The target is Mini-ribonuclease 3 from Cyanophyceae.

Target sequence: MPLEGLLCPTQGLAQYSEQQLRSLSPLALAYIGDAVFELFVRSRLLWPPQQVRTFHRQVVSHVRAEQQAQYLECLQPYLSAAEKDILRRARNAASGRKVRASLRDYRQATALEALLGYLYLTDAQRLIEILSYLPITPEVIPAEATQP

Starting minibinder sequence: SEELRRLLYELARKVERKFGVRDPRDKEALETALFNIADGKAPATSLFVLMSLMSERDAAEVMDLVVIAAAEGDYREAREYIRSPN

Folding the sequences together gives this model.
């Protein structure tokens, strides 16, 4: 697949050892995962074609922190103990000292992104499998709403 | 809101003074990160921008202040941070 090398750029010559993976900041993993998730959402919603403004708004609605937190809840039944440990580490790294309900979504979104970044670097097939559980589908263009 | 917008600019100025942010590009990136956090956008990227300018602990604190202000309309802790000594 043309995109397989892009999704796993260390594949072939070098792979991260378990020690190297543990030394990566969960926030650096989340930084990678942010790009991975954005690419996935944009690619998933690209068809059917829509006005640029509509396409942009739909992408943003999926990548916002509160939506990502909901997606992480959807994934919980499918996650391994190791994957849940990545989530815990990322939530801790994203957390200041304050305890407020309003902070949960942002911390959960960062955790989701860290998991996706980790899988991008270590297991492209698991990444694709995890993303397949998310209810990200193109909205049907409402022909009646747009007709004169 | 206009009040939130003013708060975010004040917070940016405080962060610039506290952490010695002088480069205009870093100042612009900081402001963009604070506004994105407030809008619920680009969570990991915005936190990563903050971490490029300060420690992970300090970045998490600043992010918490912005999220609380935006989500709850509670500006008290952000204002206390702005007024605190460097």
């Amino acid at each position: 697949m043309p995109l397989e090398g892009l999704l796993c750029p260390t594949q072939g010559l070098a792979q991260y050892s378990e020690q190297q993976l543990r030394s990566l900041s969960p926030l650096a993993l989340a930084y990678i995962g942010d790009a991975v998730f954005e690419l996935f959402v944009r690619s998933r919603l690209l068809w059917p074609p829509q006005q640029v403004r509509t396409f942009h708004r739909q992408v943003v609605s999926h990548v916002r922190a509160e939506q990502q937190a909901q997606y992480l809840e959807c994934l919980q039944p499918y996650l391994s103990a190791a994957e849940k440990d990545i989530l815990r580490r990322a939530r801790n790294a994203a957390s200041g000292r304050k305890v407020r309900a309003s902070l949960r979504d942002y911390r959960q979104a960062t955790a989701l992104e860290a998991l996706l970044g980790y899988l991008y670097l270590t297991d492209a097939q698991r990444l694709i499998e995890i993303l397949s559980y998310l209810p990200i589908t193109p909205e049907v263009i409402p022909a009646e709403a747009t007709q004169p | 809101s206009e009040e939130l917008r003013r708060l975010l600019y004040e917070l940016a100025r405080k962060v610039e003074r506290k952490f010695g942010v002088r480069d205009p590009r870093d100042k612009e990136a900081l402001e963009t990160a604070l506004f994105n956090i407030a809008d619920g956008k680009a969570p990991a990227t915005s936190l990563f921008v903050l971490m490029s300018l300060m420690s992970e602990r300090d970045a998490a604190e600043v992010m918490d202040l912005v999220v609380i202000a935006a989500a709850e309309g509670d500006y008290r802790e952000a204002r206390e941070y702005i007024r605190s000594p460097n």

Every structure described here, and every gain, loss or lack of change, is computed rather than measured.

The first design makes the replacements R57E and D64M in the starting binder, which is the reference until another design outperforms it. Predicted affinity decreases. Binder Asp64 forms a salt bridge with target Arg107 and a hydrogen bond to the Gly96 backbone, whereas Met64 keeps only the packing against target Leu103. Losing these polar contacts may outweigh any relief from removing binder Arg57, a positive charge beside target Arg97.

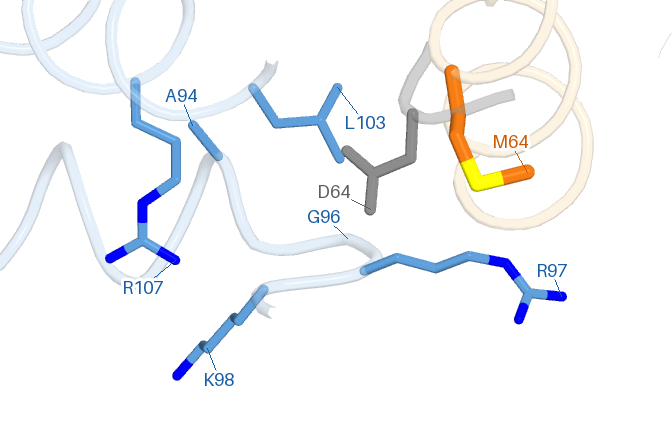
D64M, with the old side chain in gray, the new in orange, and target residues including Gly96, Leu103 and Arg107 in blue. In every panel, a dashed line is a polar contact in that particular model; some don't hold up in repeat predictions, and the text doesn't count them.

With A60S and D64N, the design underperforms the reference in silico. Binder Ser60 finds no stable partner. Asn64 is nearly the shape of aspartate but uncharged, and it stays against target Leu103 without the bonds to Gly96 and Arg107. That loss plausibly contributes, as may the loss of packing from binder Ile68 and Glu77 onto target Lys98.

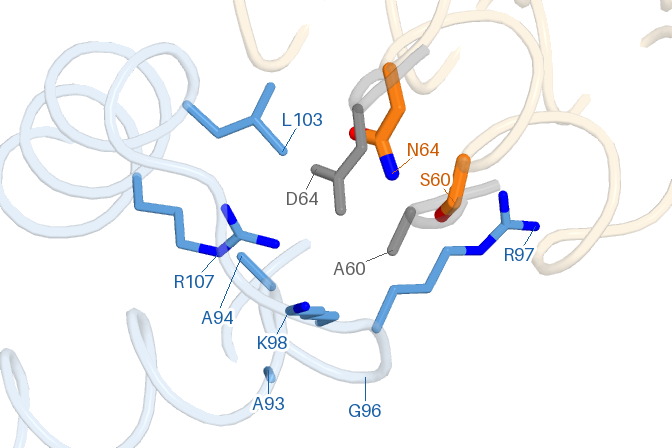
D64N and A60S near target Ala94, Gly96, Leu103 and Arg107.

K41L and V67I leave predicted affinity essentially unchanged. Binder Leu41 only grazes the target, as the lysine does. Ile67 meets the same target residues as valine, Leu103 and Tyr106, suggesting that this hydrophobic patch has room for an extra carbon. Neither replacement is kept.

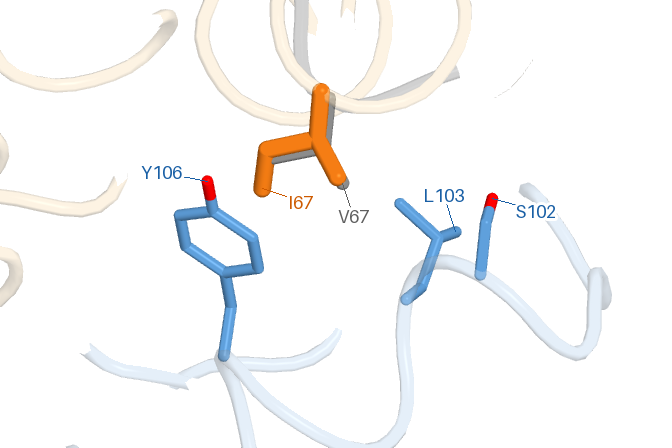
V67I beside target Ser102, Leu103 and Tyr106.

Combining T45N with D64L decreases predicted affinity sharply. In the reference, binder Thr45 rests on target Tyr31 and hydrogen-bonds to Asp34, so this design alters two separate polar attachments at once. It cannot be placed reliably on the target, leaving its new contacts unknown.

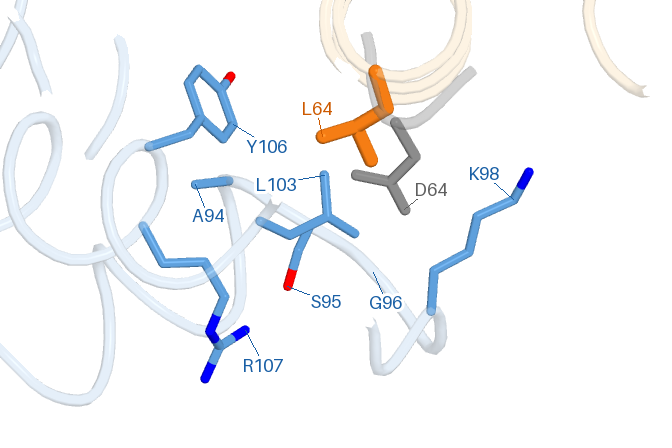
D64L with target Gly96, Leu103, Tyr106 and Arg107.

The design carrying N36S, E56V and E77A underperforms by a wide margin in silico, and its binding position is uncertain. Binder Asn36 has no stable contact to lose, but Glu56 lies against target Leu27 and Glu77 pairs with target Arg100. Removing two acids facing a site rich in basic residues may be costly.

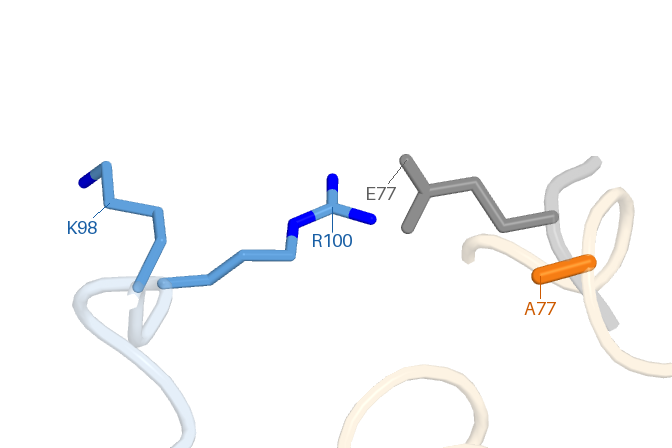
E77A beside target Lys98 and Arg100.

M63K with I68V is neutral in silico, so the reference stands. Binder Lys63 preserves the methionine's packing against target Tyr106 and adds a hydrogen bond to the Ala94 backbone, but brings positive charge near Arg107. The shorter binder Val68 retains target Arg100 and Leu103 while giving up Lys98. Gains and losses may cancel.

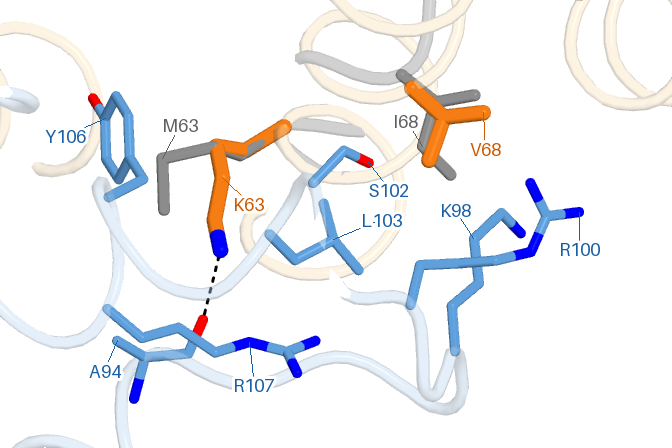
I68V and M63K among target Ala94, Arg100, Leu103, Tyr106 and Arg107.

After F48Y and E77A, predicted affinity holds about level, and neither is retained. Binder Tyr48 adds target Leu27 to the ring's contacts with Ala28 and Tyr31, while binder Ala77 no longer reaches target Lys98 or Arg100. The salt bridge from position 77 thus seems dispensable, at least alongside this tyrosine.

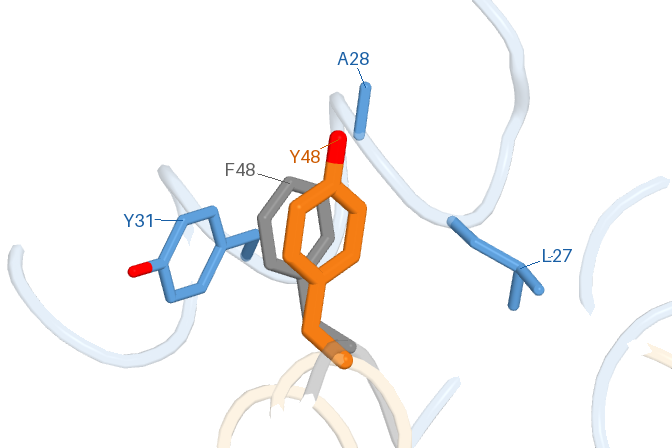
F48Y against target Leu27, Ala28 and Tyr31.

A design with T45K and D64S roughly ties the reference in silico and is not adopted. Binder Lys45 touches target Asp34 without the threonine's hydrogen bond, and binder Ser64 lies against target Lys98 and Leu103 without the bonds to Gly96 and Arg107. The contacts do not explain this tolerance, which argues against a strict need for Asp64.

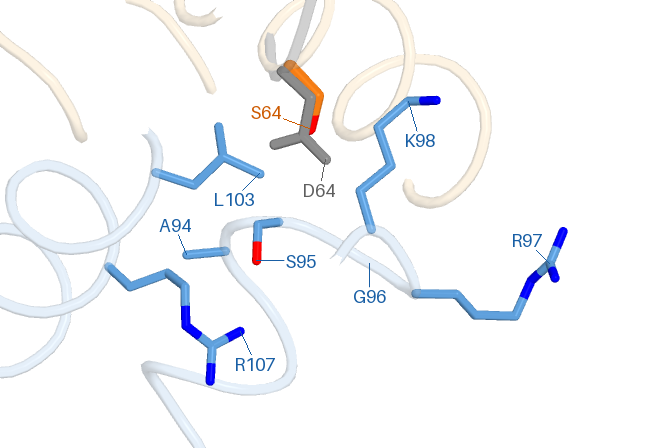
D64S near target Gly96, Lys98, Leu103 and Arg107.

When K41L is paired with F48V, predicted affinity increases, and this design becomes the reference. In the binder's loop, Leu41 now settles against target Arg64, while Val48 in helix 3 keeps target Tyr31 and loses Ala28. The leucine may benefit from the nonpolar part of the arginine side chain. However, K41L is neutral alongside V67I, so it cannot take the credit alone.

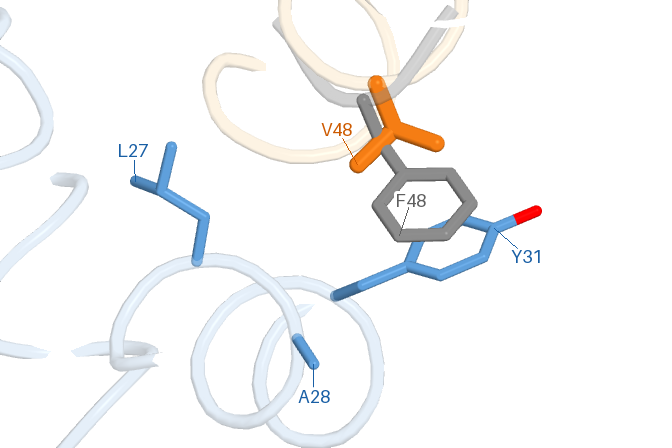
F48V beside target Leu27, Ala28 and Tyr31.

I37Q, L41Q and A44K together bring a large decrease in predicted affinity. Binder Gln37 still meets target Tyr106, though with a more polar side chain, and binder Gln41 loses target Arg64. Binder Lys44 gains a salt bridge to target Glu113 but puts a long side chain among Ala30, Tyr31, Asp34 and Thr110. Crowding is a possible cause, since the neighboring binder Thr45 comes away from target Tyr31.

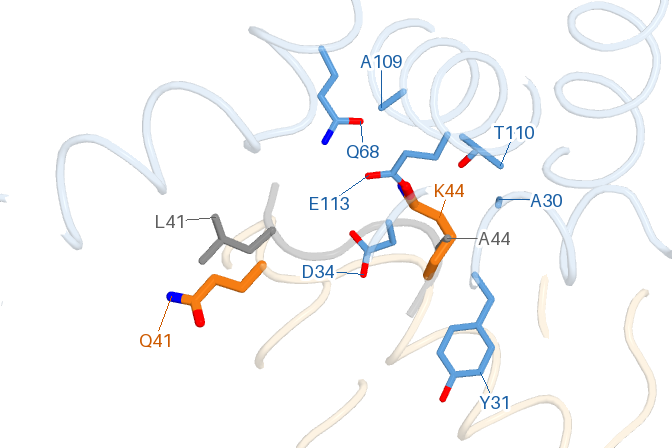
A44K and L41Q with target Ala30, Tyr31, Asp34 and Glu113.

With I37R and V48W, the design falls far below the reference in silico. No dependable arrangement of the complex emerges, so the reasons are tentative. Binder Arg37 puts a charge where isoleucine meets target Tyr106, and Trp48 may be too bulky beside target Tyr31.

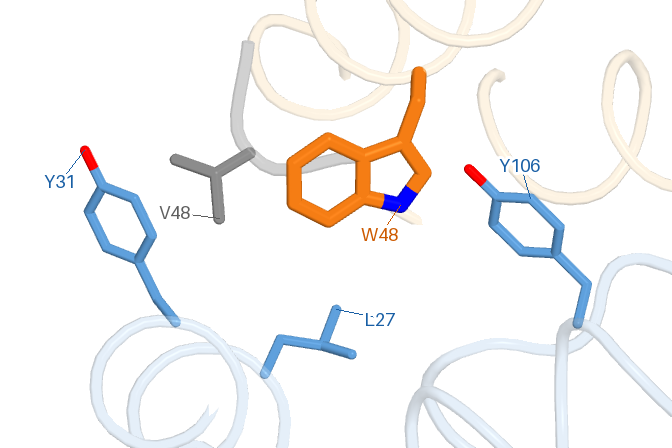
V48W, overlaid on the earlier design's pose, with target Leu27, Tyr31 and Tyr106.

The replacements A44G, M51V and A71K give a design that outperforms the reference in silico, and all three carry forward. Binder Gly44 gives up packing against target Ala30 but keeps the backbone hydrogen bond to Glu113, and binder Val51 largely withdraws from target Leu27. In binder helix 4, Lys71 makes a salt bridge to target Glu66 that alanine cannot. This charge pair is an appealing explanation, although no design isolates it.

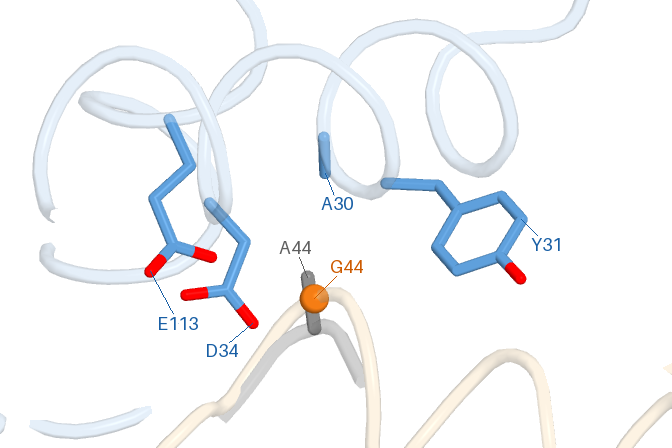
A44G near target Ala30, Tyr31, Asp34 and Glu113.

V48F and E77D raise predicted affinity, making this design the reference. The restored binder Phe48 spans target Leu27, Ala28 and Tyr31, where valine reaches only Tyr31. Binder Asp77 keeps the salt bridges to target Lys98 and Arg100 that glutamate makes in the preceding reference. Broader packing may explain the gain, but valine also appears in an improved design, so the preference could depend on the surrounding residues.

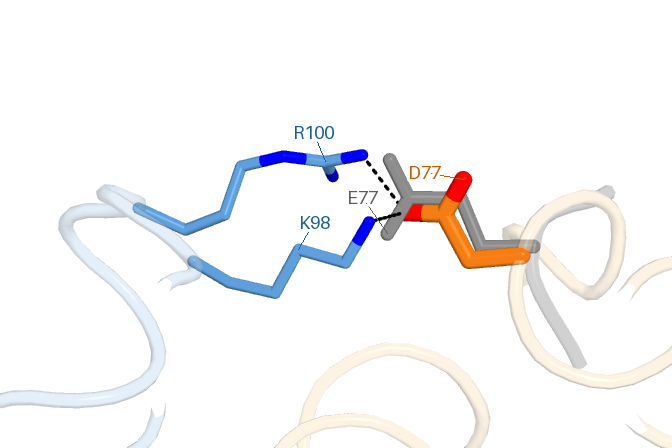
E77D with target Lys98 and Arg100.

The design with D39E, I68E and E72D underperforms in silico. Neither acid at binder position 39 holds a steady contact. Binder Glu68 gains salt bridges to target Lys98 and Arg100 but leaves Leu103, while the shorter binder Asp72 keeps its hydrogen bond to target Ser102 and loses Arg100. The added charge pairs apparently do not repay the lost packing and reach.

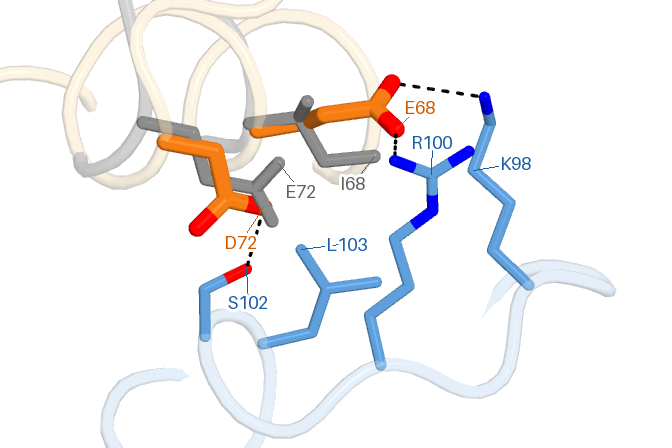
I68E and E72D facing target Lys98, Arg100, Ser102 and Leu103.

On making E56M and V67E, predicted affinity drops steeply. Binder Met56 touches target Leu27 and Ala94 but lacks the glutamate's hydrogen bond to Ser25. Binder Glu67 sits against target Leu103 and Tyr106, where a carboxylate probably pays to shed water without finding a charged partner. Either change could be responsible.

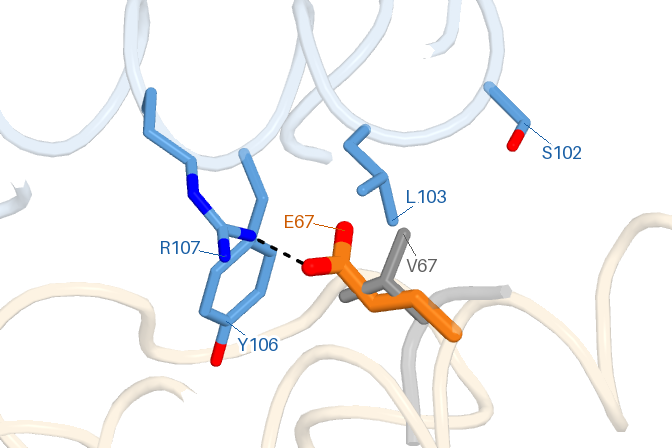
V67E among target Ser102, Leu103, Tyr106 and Arg107.

A design combining D39E, F48Y and E56F underperforms heavily in silico. Binder Glu39 has no stable partner, Tyr48 loses target Leu27, and Phe56 trades the hydrogen bond with target Ser25 for contact with Ala93. Binder Glu61 also detaches from target Gly96 and Arg97. Because F48Y is tolerated in an earlier design, position 56 is the likelier cause.

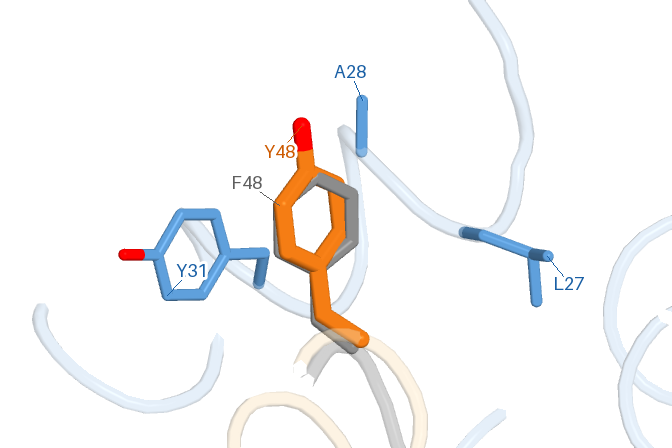
F48Y next to target Leu27, Ala28 and Tyr31.

G40I with E72S greatly decreases predicted affinity and yields no trustworthy model of the complex. In the reference, binder Gly40 forms a backbone-to-backbone hydrogen bond with target Ala65, a close approach that a branched side chain could obstruct. Binder Ser72 also lacks the charge that pairs Glu72 with target Arg100.

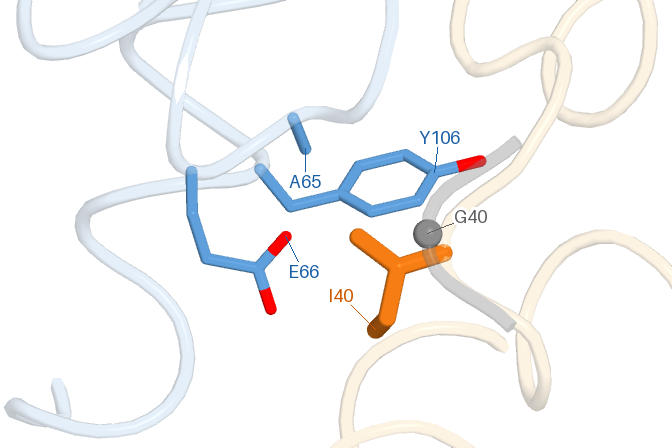
G40I near target Ala65, Glu66 and Tyr106.

The best design overall is the one produced by V48F and E77D, and it far outperforms the start in silico. Its net replacements are K41L, A44G, M51V, A71K and E77D.

Final sequence: SEELRRLLYELARKVERKFGVRDPRDKEALETALFNIADGLAPGTSLFVLVSLMSERDAAEVMDLVVIAAKEGDYRDAREYIRSPN

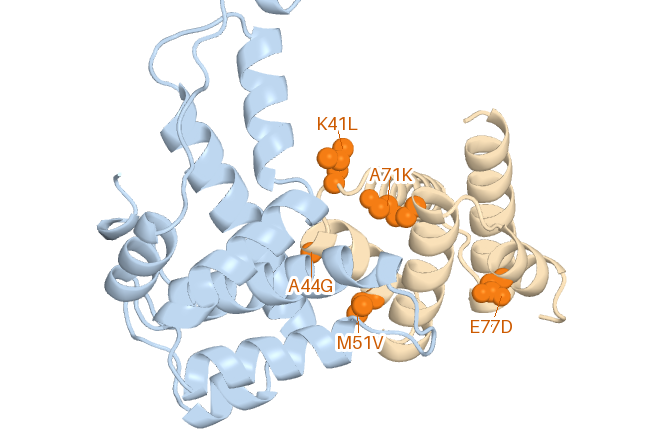
The final complex, with the target in pale blue, the binder in pale orange and side chains that differ from the start as orange spheres.

The predictions favor a binder that covers two nonpolar patches on this target. Binder Leu47 and Phe48 lie over the patch formed by target Leu27, Ala28 and Tyr31, while binder Ile37, Met63, Val67 and Ile68 gather around target Leu103 and Tyr106. Small residues appear to suit binder positions 40 and 44, whose backbones bond to target Ala65 and Glu113, and Leu41 accompanies them in the better designs.

Around these patches, the favored side chains are polar and complementary in charge. Binder acids at 61, 64, 72, 74 and 77 face target Arg97, Lys98, Arg100 and Arg107, and binder Lys71 pairs with target Glu66. Binder Thr45 and Glu56 hydrogen-bond to target Asp34 and Ser25, respectively.

The predictions disfavor bulk at binder positions 40 and 44, tryptophan at 48, polar or charged residues at 37, glutamate at 67 or 68, and hydrophobic residues at 56 or 64. Every design changes several positions together, so each of these preferences remains an inference.